The target was the anti-sigma factor antagonist from Nitrospinota.

Target sequence: MASQGIEIAKANNNGIVSLSLKGYMDMNSSPDVREVLTQHFGGGTKAIIVDLSEVPYIDSSGIATLVEGLQWSHSSEKKFRLVGLTPTVKDIFEIARLLQVFEVFGTLEEATQGV

Starting nanobody binder, numbered sequentially along the chain: EVQLVESGGGLVKPGGSLRLSCAASGFPFFISPMAWFRQAPGKEREFVSKIDFDGSTEYADSVKGRFTISRDNAKNSLYLQMNSLRAEDTAVYYCARELTGPHGSRFIWGQGTLVTVSS

Modelled complex:
């Protein structure tokens, strides 16, 4: 049946999991993102990289989901990195004082370095 | 390593107030959910209050309106302001860091600070 507002593309390269999101991160879509994150915070995963380059908007539900992923990464000693913040999302992160909290990169290649 | 050091406990009369502090180190305090628990003699450790990174709070029903949790991220410190204290608030109070995960949460505990409410 029809998807509910966000497309999630997954790739795993030697324990580096990338999640490419397309659509809004809001109350309707964030549970789907959380489900996928839950699936990948185990096993041999070394890093989870969330590509936000096609996410034009994020609200408090989406922010909480990303913060939860970061908290899980600290508890499991895995890397949690963000790629491609769009201008609107970057502004939202600045207002919430989250830019210094997350590791943020311009490209997926940059985000895989040092993993 | 994670360290949580509580202070501020002591003897106080019913109706009085105390402020507990917890100095935290060894982890990214700002993003971490933090909590207070307490354990009275002969009872299980019980939840008192929790504060998350965004300042949202939760309180046990028994302390709502009397206790206030707060945090100072610049000082890596957690606080519990306890007002209108009652004899049943007598307990060892523990600062706790919540380690959230996809399969549930764990806690890292401080050594505790004793609060005695007595005439």
């Amino acid at each position: 049946m029809a998807s509910q507002g966000i497309e999630i593309a997954k790739a795993n390269n030697n324990g580096i999991v990338s999640l490419s999101l397309k659509g809004y991160m809001d109350m309707n879509s964030s549970p789907d993102v959380r489900e996928v994150l839950t699936q990948h915070f185990g096993g041999g995963t070394k890093a989870i990289i969330v590509d936000l380059s096609e996410v034009p908007y994020i609200d408090s539900s989406g922010i909480a989901t990303l913060v939860e992923g970061l908290q899980w990464s600290h508890s499991s000693e895995k890397k949690f990195r963000l790629v491609g913040l769009t201008p609107t999302v970057k502004d939202i992160f600045e207002i919430a004082r989250l830019l210094q909290v997350f590791e943020v990169f311009g490209t997926l290649e940059e985000a895989t370095q040092g993993v | 390593e994670v360290q949580l050091v509580e202070s501020g406990g002591g003897l106080v009369k019913p109706g009085g107030s105390l402020r507990l502090s917890c100095a935290a180190s060894g982890f990214p305090f700002f993003i971490s959910p933090m909590a207070w628990f307490r354990q009275a003699p002969g009872k299980e450790r019980e939840f008192v209050s929790k504060i998350d990174f965004d300042g949202s709070t939760e309180y046990a029903d028994s302390v709502k309106g009397r206790f206030t949790i707060s945090r100072d991220n610049a000082k890596n410190s957690l606080y519990l302001q306890m007002n209108s204290l009652r004899a049943e608030d007598t307990a060892v109070y523990y600062c706790a860091r919540e380690l959230t995960g996809p399969h549930g949460s764990r806690f890292i505990w401080g050594q505790g600070t004793l609060v005695t409410v007595s005439s």

All structures and effects on binding were predicted by computer rather than measured.

The first step changed Pro33 to Arg in the binder's CDR1, where the proline had rested against target Gln71. The variant ranked lower than the starting sequence and was dropped. It could not be placed reliably on the target, perhaps because a long, charged side chain did not fit where a compact ring had met the helix.

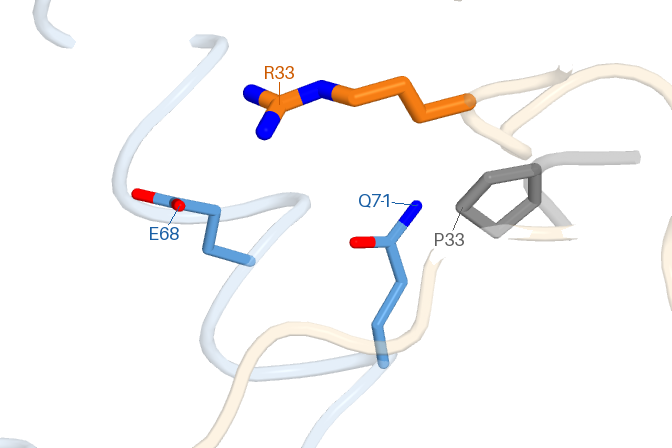
Pro33 to Arg near target Glu68 and Gln71, with the old side chain in gray, the new one in orange and target residues in blue. In every panel, a dashed line is a polar contact in that particular model; the text follows the consensus of the predictions, so the two can differ.

In CDR3, binder Pro102 lay against target Trp72, and the next substitution was Pro102 to Trp. Predicted affinity fell, so the proline stayed. No dependable bound structure emerged. Proline rings often sit well on aromatic faces, and a bulky indole may have been unable to reproduce that fit.

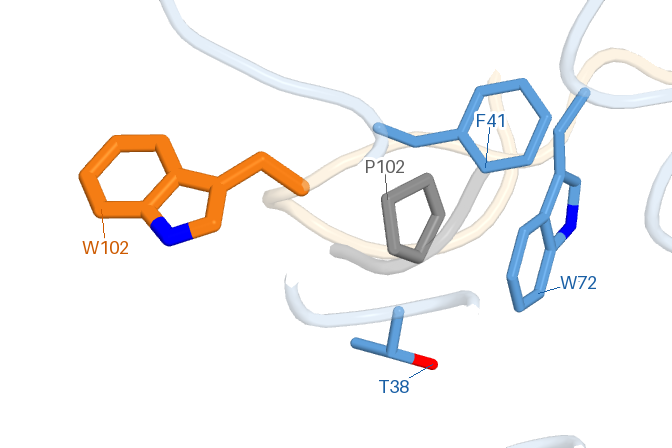
Pro102 to Trp, overlaid on the earlier design's pose, with target Thr38, Phe41 and Trp72.

Phe53 to Gln altered a CDR2 residue that had contacted target Val67. This substitution was expected to reduce affinity and was not kept. The variant's position on the target was uncertain, but a polar amide would plausibly cover a nonpolar valine less well than a phenyl ring had.

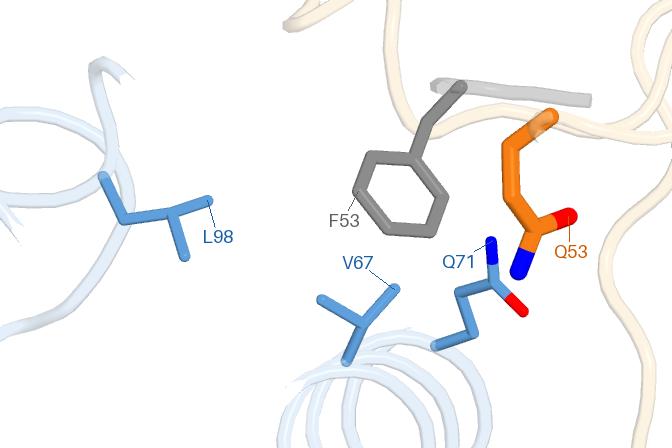
Phe53 to Gln, shown with target Val67, Gln71 and Leu98.

Binder Leu99, in CDR3, only grazed target Ser75. With Leu99 to Asp, the design ranked lower, and the parent sequence was retained. The model found no convincing binding arrangement. So light a contact hardly explained the loss, although bringing a charge to the rim of an interface can carry a cost in shed water.

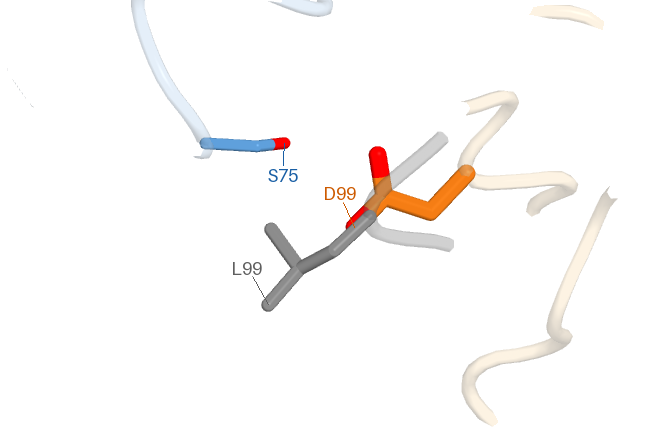
Leu99 to Asp beside target Ser75.

The following step took Phe30 to Met in CDR1, where the ring had touched target Val101. Predicted affinity rose, and the variant became the parent sequence. Met30 reached Arg97 and Leu98 as well as Val101 in a target loop, while binder Arg106 gained a hydrogen bond to the backbone of target Ser75. Methionine is hydrophobic but slender and flexible, so it probably followed the loop's contour better than a rigid ring.

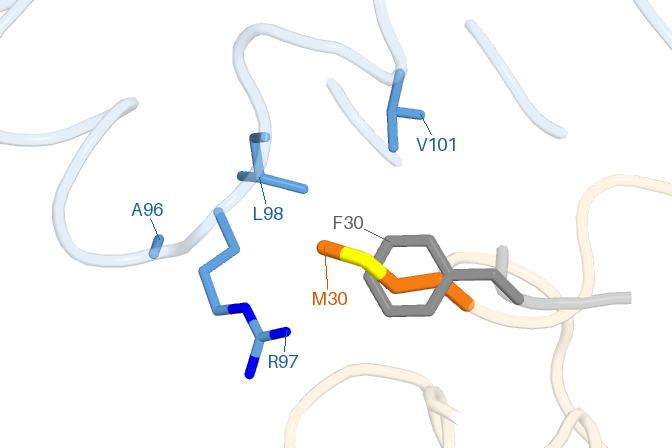
Phe30 to Met among target Ala96, Arg97, Leu98 and Val101.

Two CDR3 substitutions came together, Thr100 to Pro and Phe107 to Tyr. Thr100 had formed one hydrogen bond to target Gln71 and another, through its backbone, to target Ser75; Phe107 had no lasting contact with the target. The pair ranked about level with the parent sequence and was not adopted. Pro100 kept the backbone bond and lay against Gln71, Tyr107 still made no stable contact, and binder Met30 lost touch with target Arg97. New packing may have offset the lost hydrogen bond, but the two substitutions could not be judged separately.

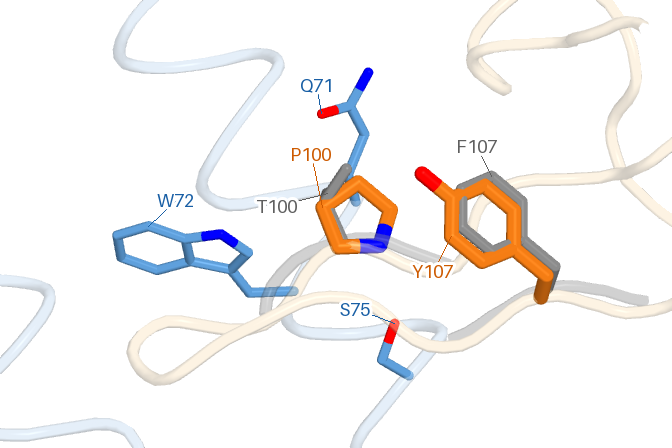
Thr100 to Pro and Phe107 to Tyr, with target Gln71, Trp72 and Ser75.

Met30 to Trp revisited the binder residue that spanned target Arg97, Leu98 and Val101. It ranked far lower, and methionine was kept. The complex could no longer be modelled with confidence. The order of Met above Phe, with Trp well below Met, suggested that this loop favored an adaptable side chain over aromatic bulk.

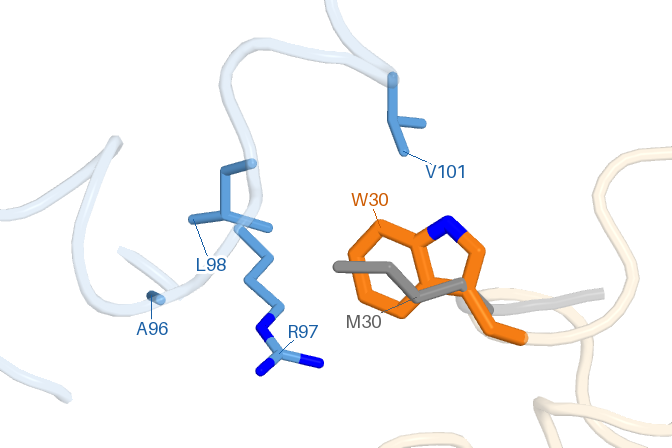
Met30 to Trp among target Ala96, Arg97, Leu98 and Val101.

In the parent sequence, binder Pro102 now met both Thr38 and Trp72 of the target. Changing Pro102 to Asn was expected to reduce affinity greatly, and the variant was set aside. It had no reliable placement. Since a modest polar residue and a large aromatic one had both lost ground here, proline's particular shape or its restraint on the CDR3 backbone seemed to matter.

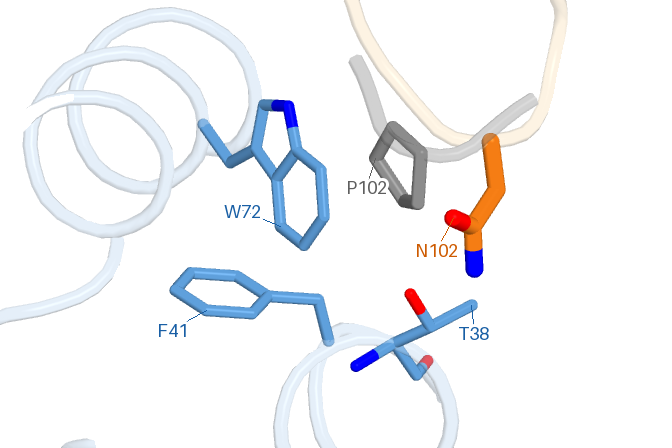
Pro102 to Asn, overlaid on the earlier design's pose, with target Thr38, Phe41 and Trp72.

Next came Phe53 to Leu, at a binder position then covering Ile63, Ala64 and Val67 on a target helix. Predicted affinity fell sharply, leaving the parent sequence in place. The binding geometry was unresolved. Hydrophobic character alone was apparently not enough, and the patch may have needed the broad, flat surface of an aromatic ring.

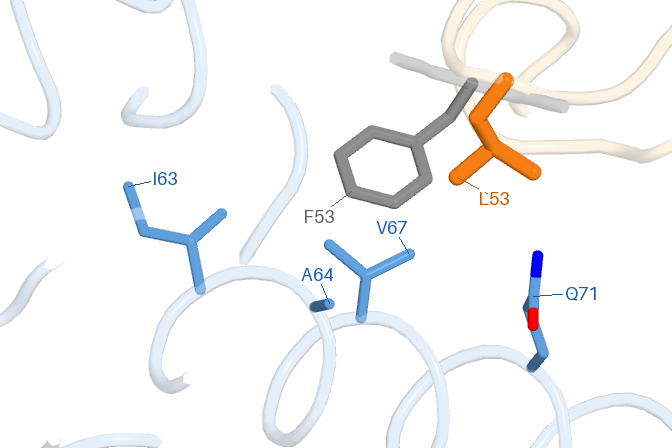
Phe53 to Leu, shown with target Ile63, Ala64, Val67 and Gln71.

Binder Ile31 sat among target Val67, Leu70, His74 and Val101, with its backbone hydrogen-bonded to target Gln71. The substitution Ile31 to Trp ranked much lower and was discarded. No trustworthy complex was obtained. Isoleucine had occupied a space between helix and loop that was probably too tight for tryptophan.

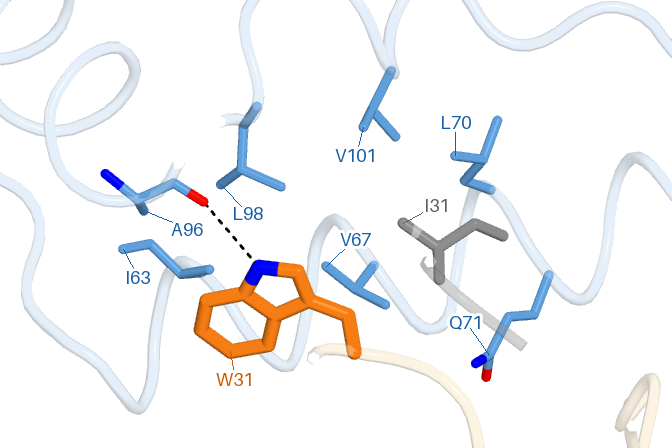
Ile31 to Trp, with target Ile63, Val67, Leu70, Gln71, Ala96, Leu98 and Val101.

Pro33 to Ser again replaced the binder proline that leaned on target Gln71. Predicted affinity fell, and the change was not carried forward. Ser33 only brushed the glutamine. Taken with the arginine variant, this suggested that the site preferred a compact ring that filled the gap and perhaps also steadied CDR1.

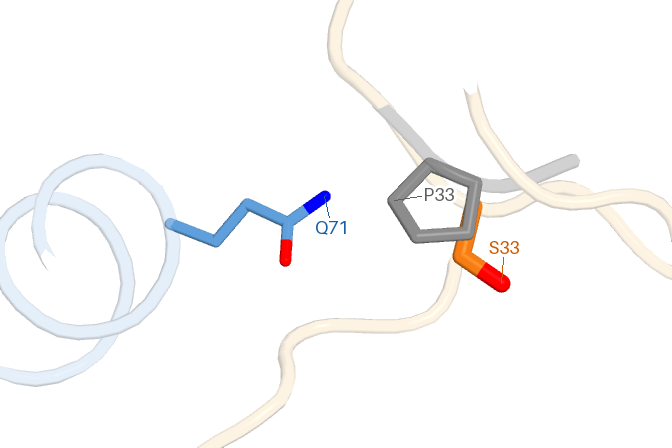
Pro33 to Ser beside target Gln71.

Another step combined Thr100 to Pro with Gly101 to Thr in CDR3. Thr100 had its hydrogen bonds to target Gln71 and Ser75, while Gly101 made only glancing contact with target Trp72 and Ser75. Together the substitutions were expected to enhance affinity greatly, and both entered the parent sequence. Pro100 pressed against Gln71 and Trp72 and preserved the backbone bond to Ser75, whereas Thr101 touched the target as lightly as glycine had.

Proline restricts the backbone, as does replacing glycine, so the pair may have held the loop closer to its bound shape. Pro100 had brought no net gain alongside Tyr107, which hinted that its neighbor mattered. Neither substitution was tried alone, however, so the credit belonged to the pair.

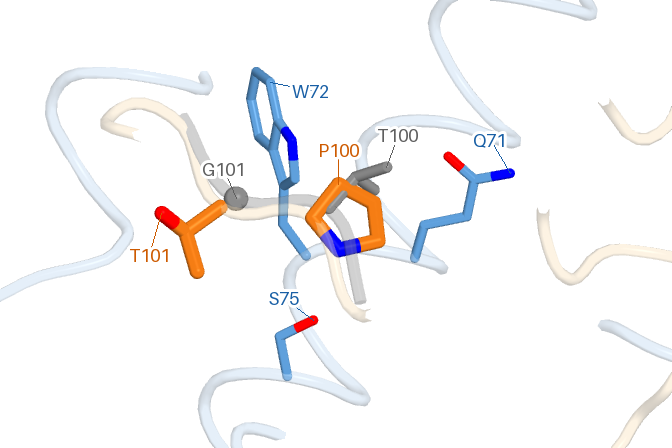
Thr100 to Pro and Gly101 to Thr, with target Gln71, Trp72 and Ser75.

The binder's own Arg97, at the base of CDR3, scarcely reached target His74. After Arg97 to Thr, predicted affinity fell steeply, so the arginine remained. The variant lacked a well-defined position on the target. Direct contacts did not account for this; the arginine may instead have supported the loop's conformation.

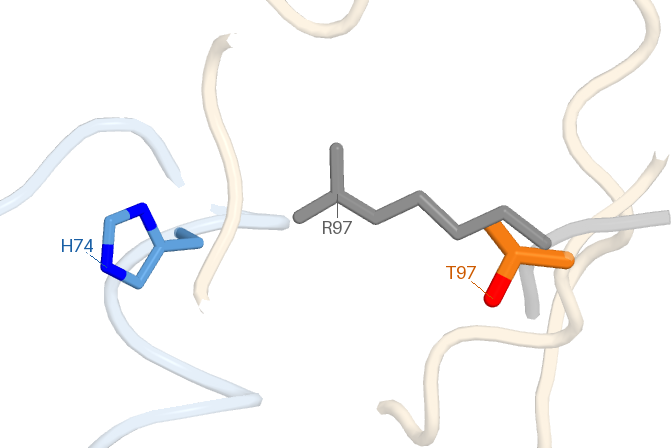
Binder Arg97 to Thr near target His74.

Pro28 to Ser and Ile31 to Leu were made together in CDR1. Pro28 had rested on target His74, and Ile31 had contacted target Val67, Leu70 and Val101 while bonding to Gln71 through its backbone. The variant ranked far below the parent sequence, and neither change was kept. Ser28 made no persistent contact, Leu31 retained only Val101 and the backbone bond, and binder Met30 parted from target Arg97. Thinner nonpolar packing along the helix was the likely cause, though either substitution, or both, could have been responsible.

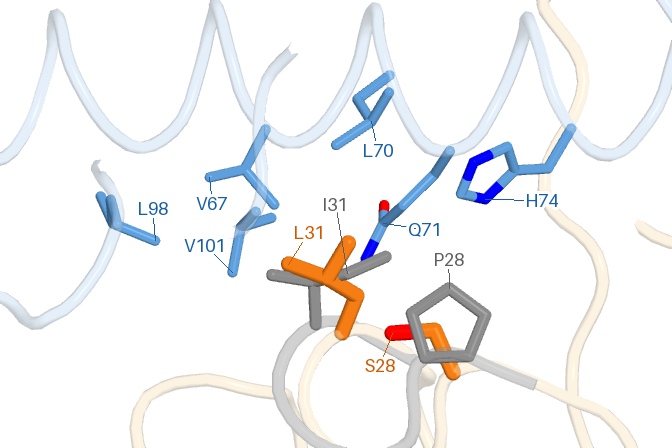
Pro28 to Ser and Ile31 to Leu, with target Val67, Leu70, Gln71, His74, Leu98 and Val101.

Pro100 to Leu replaced the binder residue that lay against target Gln71 and Trp72 and made a backbone hydrogen bond to Ser75. This was expected to reduce affinity substantially, and proline was retained. The model could not settle on a bound arrangement. Leucine extends farther than threonine or proline and constrains the backbone less, so it may have crowded the helix or loosened the loop.

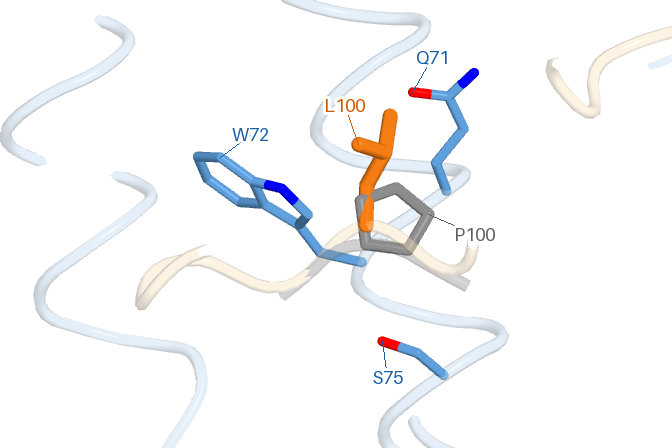
Pro100 to Leu beside target Gln71, Trp72 and Ser75.

In CDR2, Phe53 to Trp changed a ring that by then contacted target Ala64 and Val67. The variant ranked higher and became the parent sequence. Trp53 covered target Ile63, Ala64, Val67 and Leu98, although binder Met30 lost target Arg97 and binder Ile31 lost target Leu70. The wider aromatic face probably outweighed those losses by bridging helix and loop, consistent with the poorer showing of glutamine and leucine here.

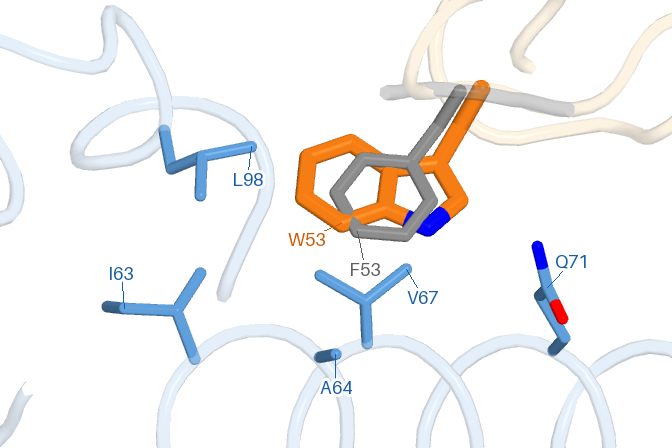
Phe53 to Trp, shown with target Ile63, Ala64, Val67, Gln71 and Leu98.

That variant was the best overall and ranked far higher than the starting sequence. It carried Phe30 to Met, Phe53 to Trp, Thr100 to Pro and Gly101 to Thr.

Final binder sequence: EVQLVESGGGLVKPGGSLRLSCAASGFPFMISPMAWFRQAPGKEREFVSKIDWDGSTEYADSVKGRFTISRDNAKNSLYLQMNSLRAEDTAVYYCARELPTPHGSRFIWGQGTLVTVSS

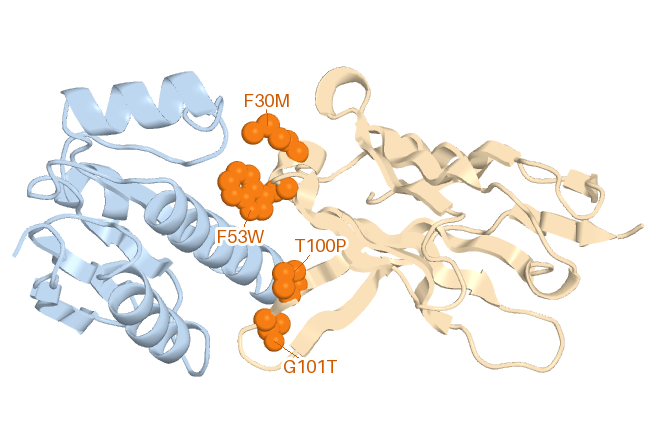
The whole final complex, with the target in pale blue, the binder in pale orange and side chains that differ from the start as orange spheres.

The predictions favored a binder that fitted closely along the target's helical surface from Ile63 to Ser75 and reached the nearby loop at Leu98 and Val101. For the nonpolar part of this site, they preferred a broad aromatic residue at binder position 53, with tryptophan the best tried, along with isoleucine at 31 and a flexible methionine at 30. Binder prolines supplied much of the remaining fit: Pro28 on target His74, Pro33 and Pro100 on target Gln71, and Pro102 among target Thr38, Phe41 and Trp72. Pro100 did best when paired with Thr101.

The modelled hydrogen bonds centered on two target residues. Gln71 bonded to binder Asp52 and the backbone of binder Ile31. Ser75 bonded to the backbone of binder Pro100 and, through its own backbone, to binder Arg106. Asp52 and Arg106 were never varied, so their importance remained untested.

On the binder, the predictions argued against tryptophan at 30 or 31, smaller nonaromatic residues at 53, leucine at 100, the combination of Ser28 and Leu31, and giving up proline at 33 or 102. They also favored keeping binder Arg97 and Leu99, where light contact with the target had been a poor guide to the cost of substitution.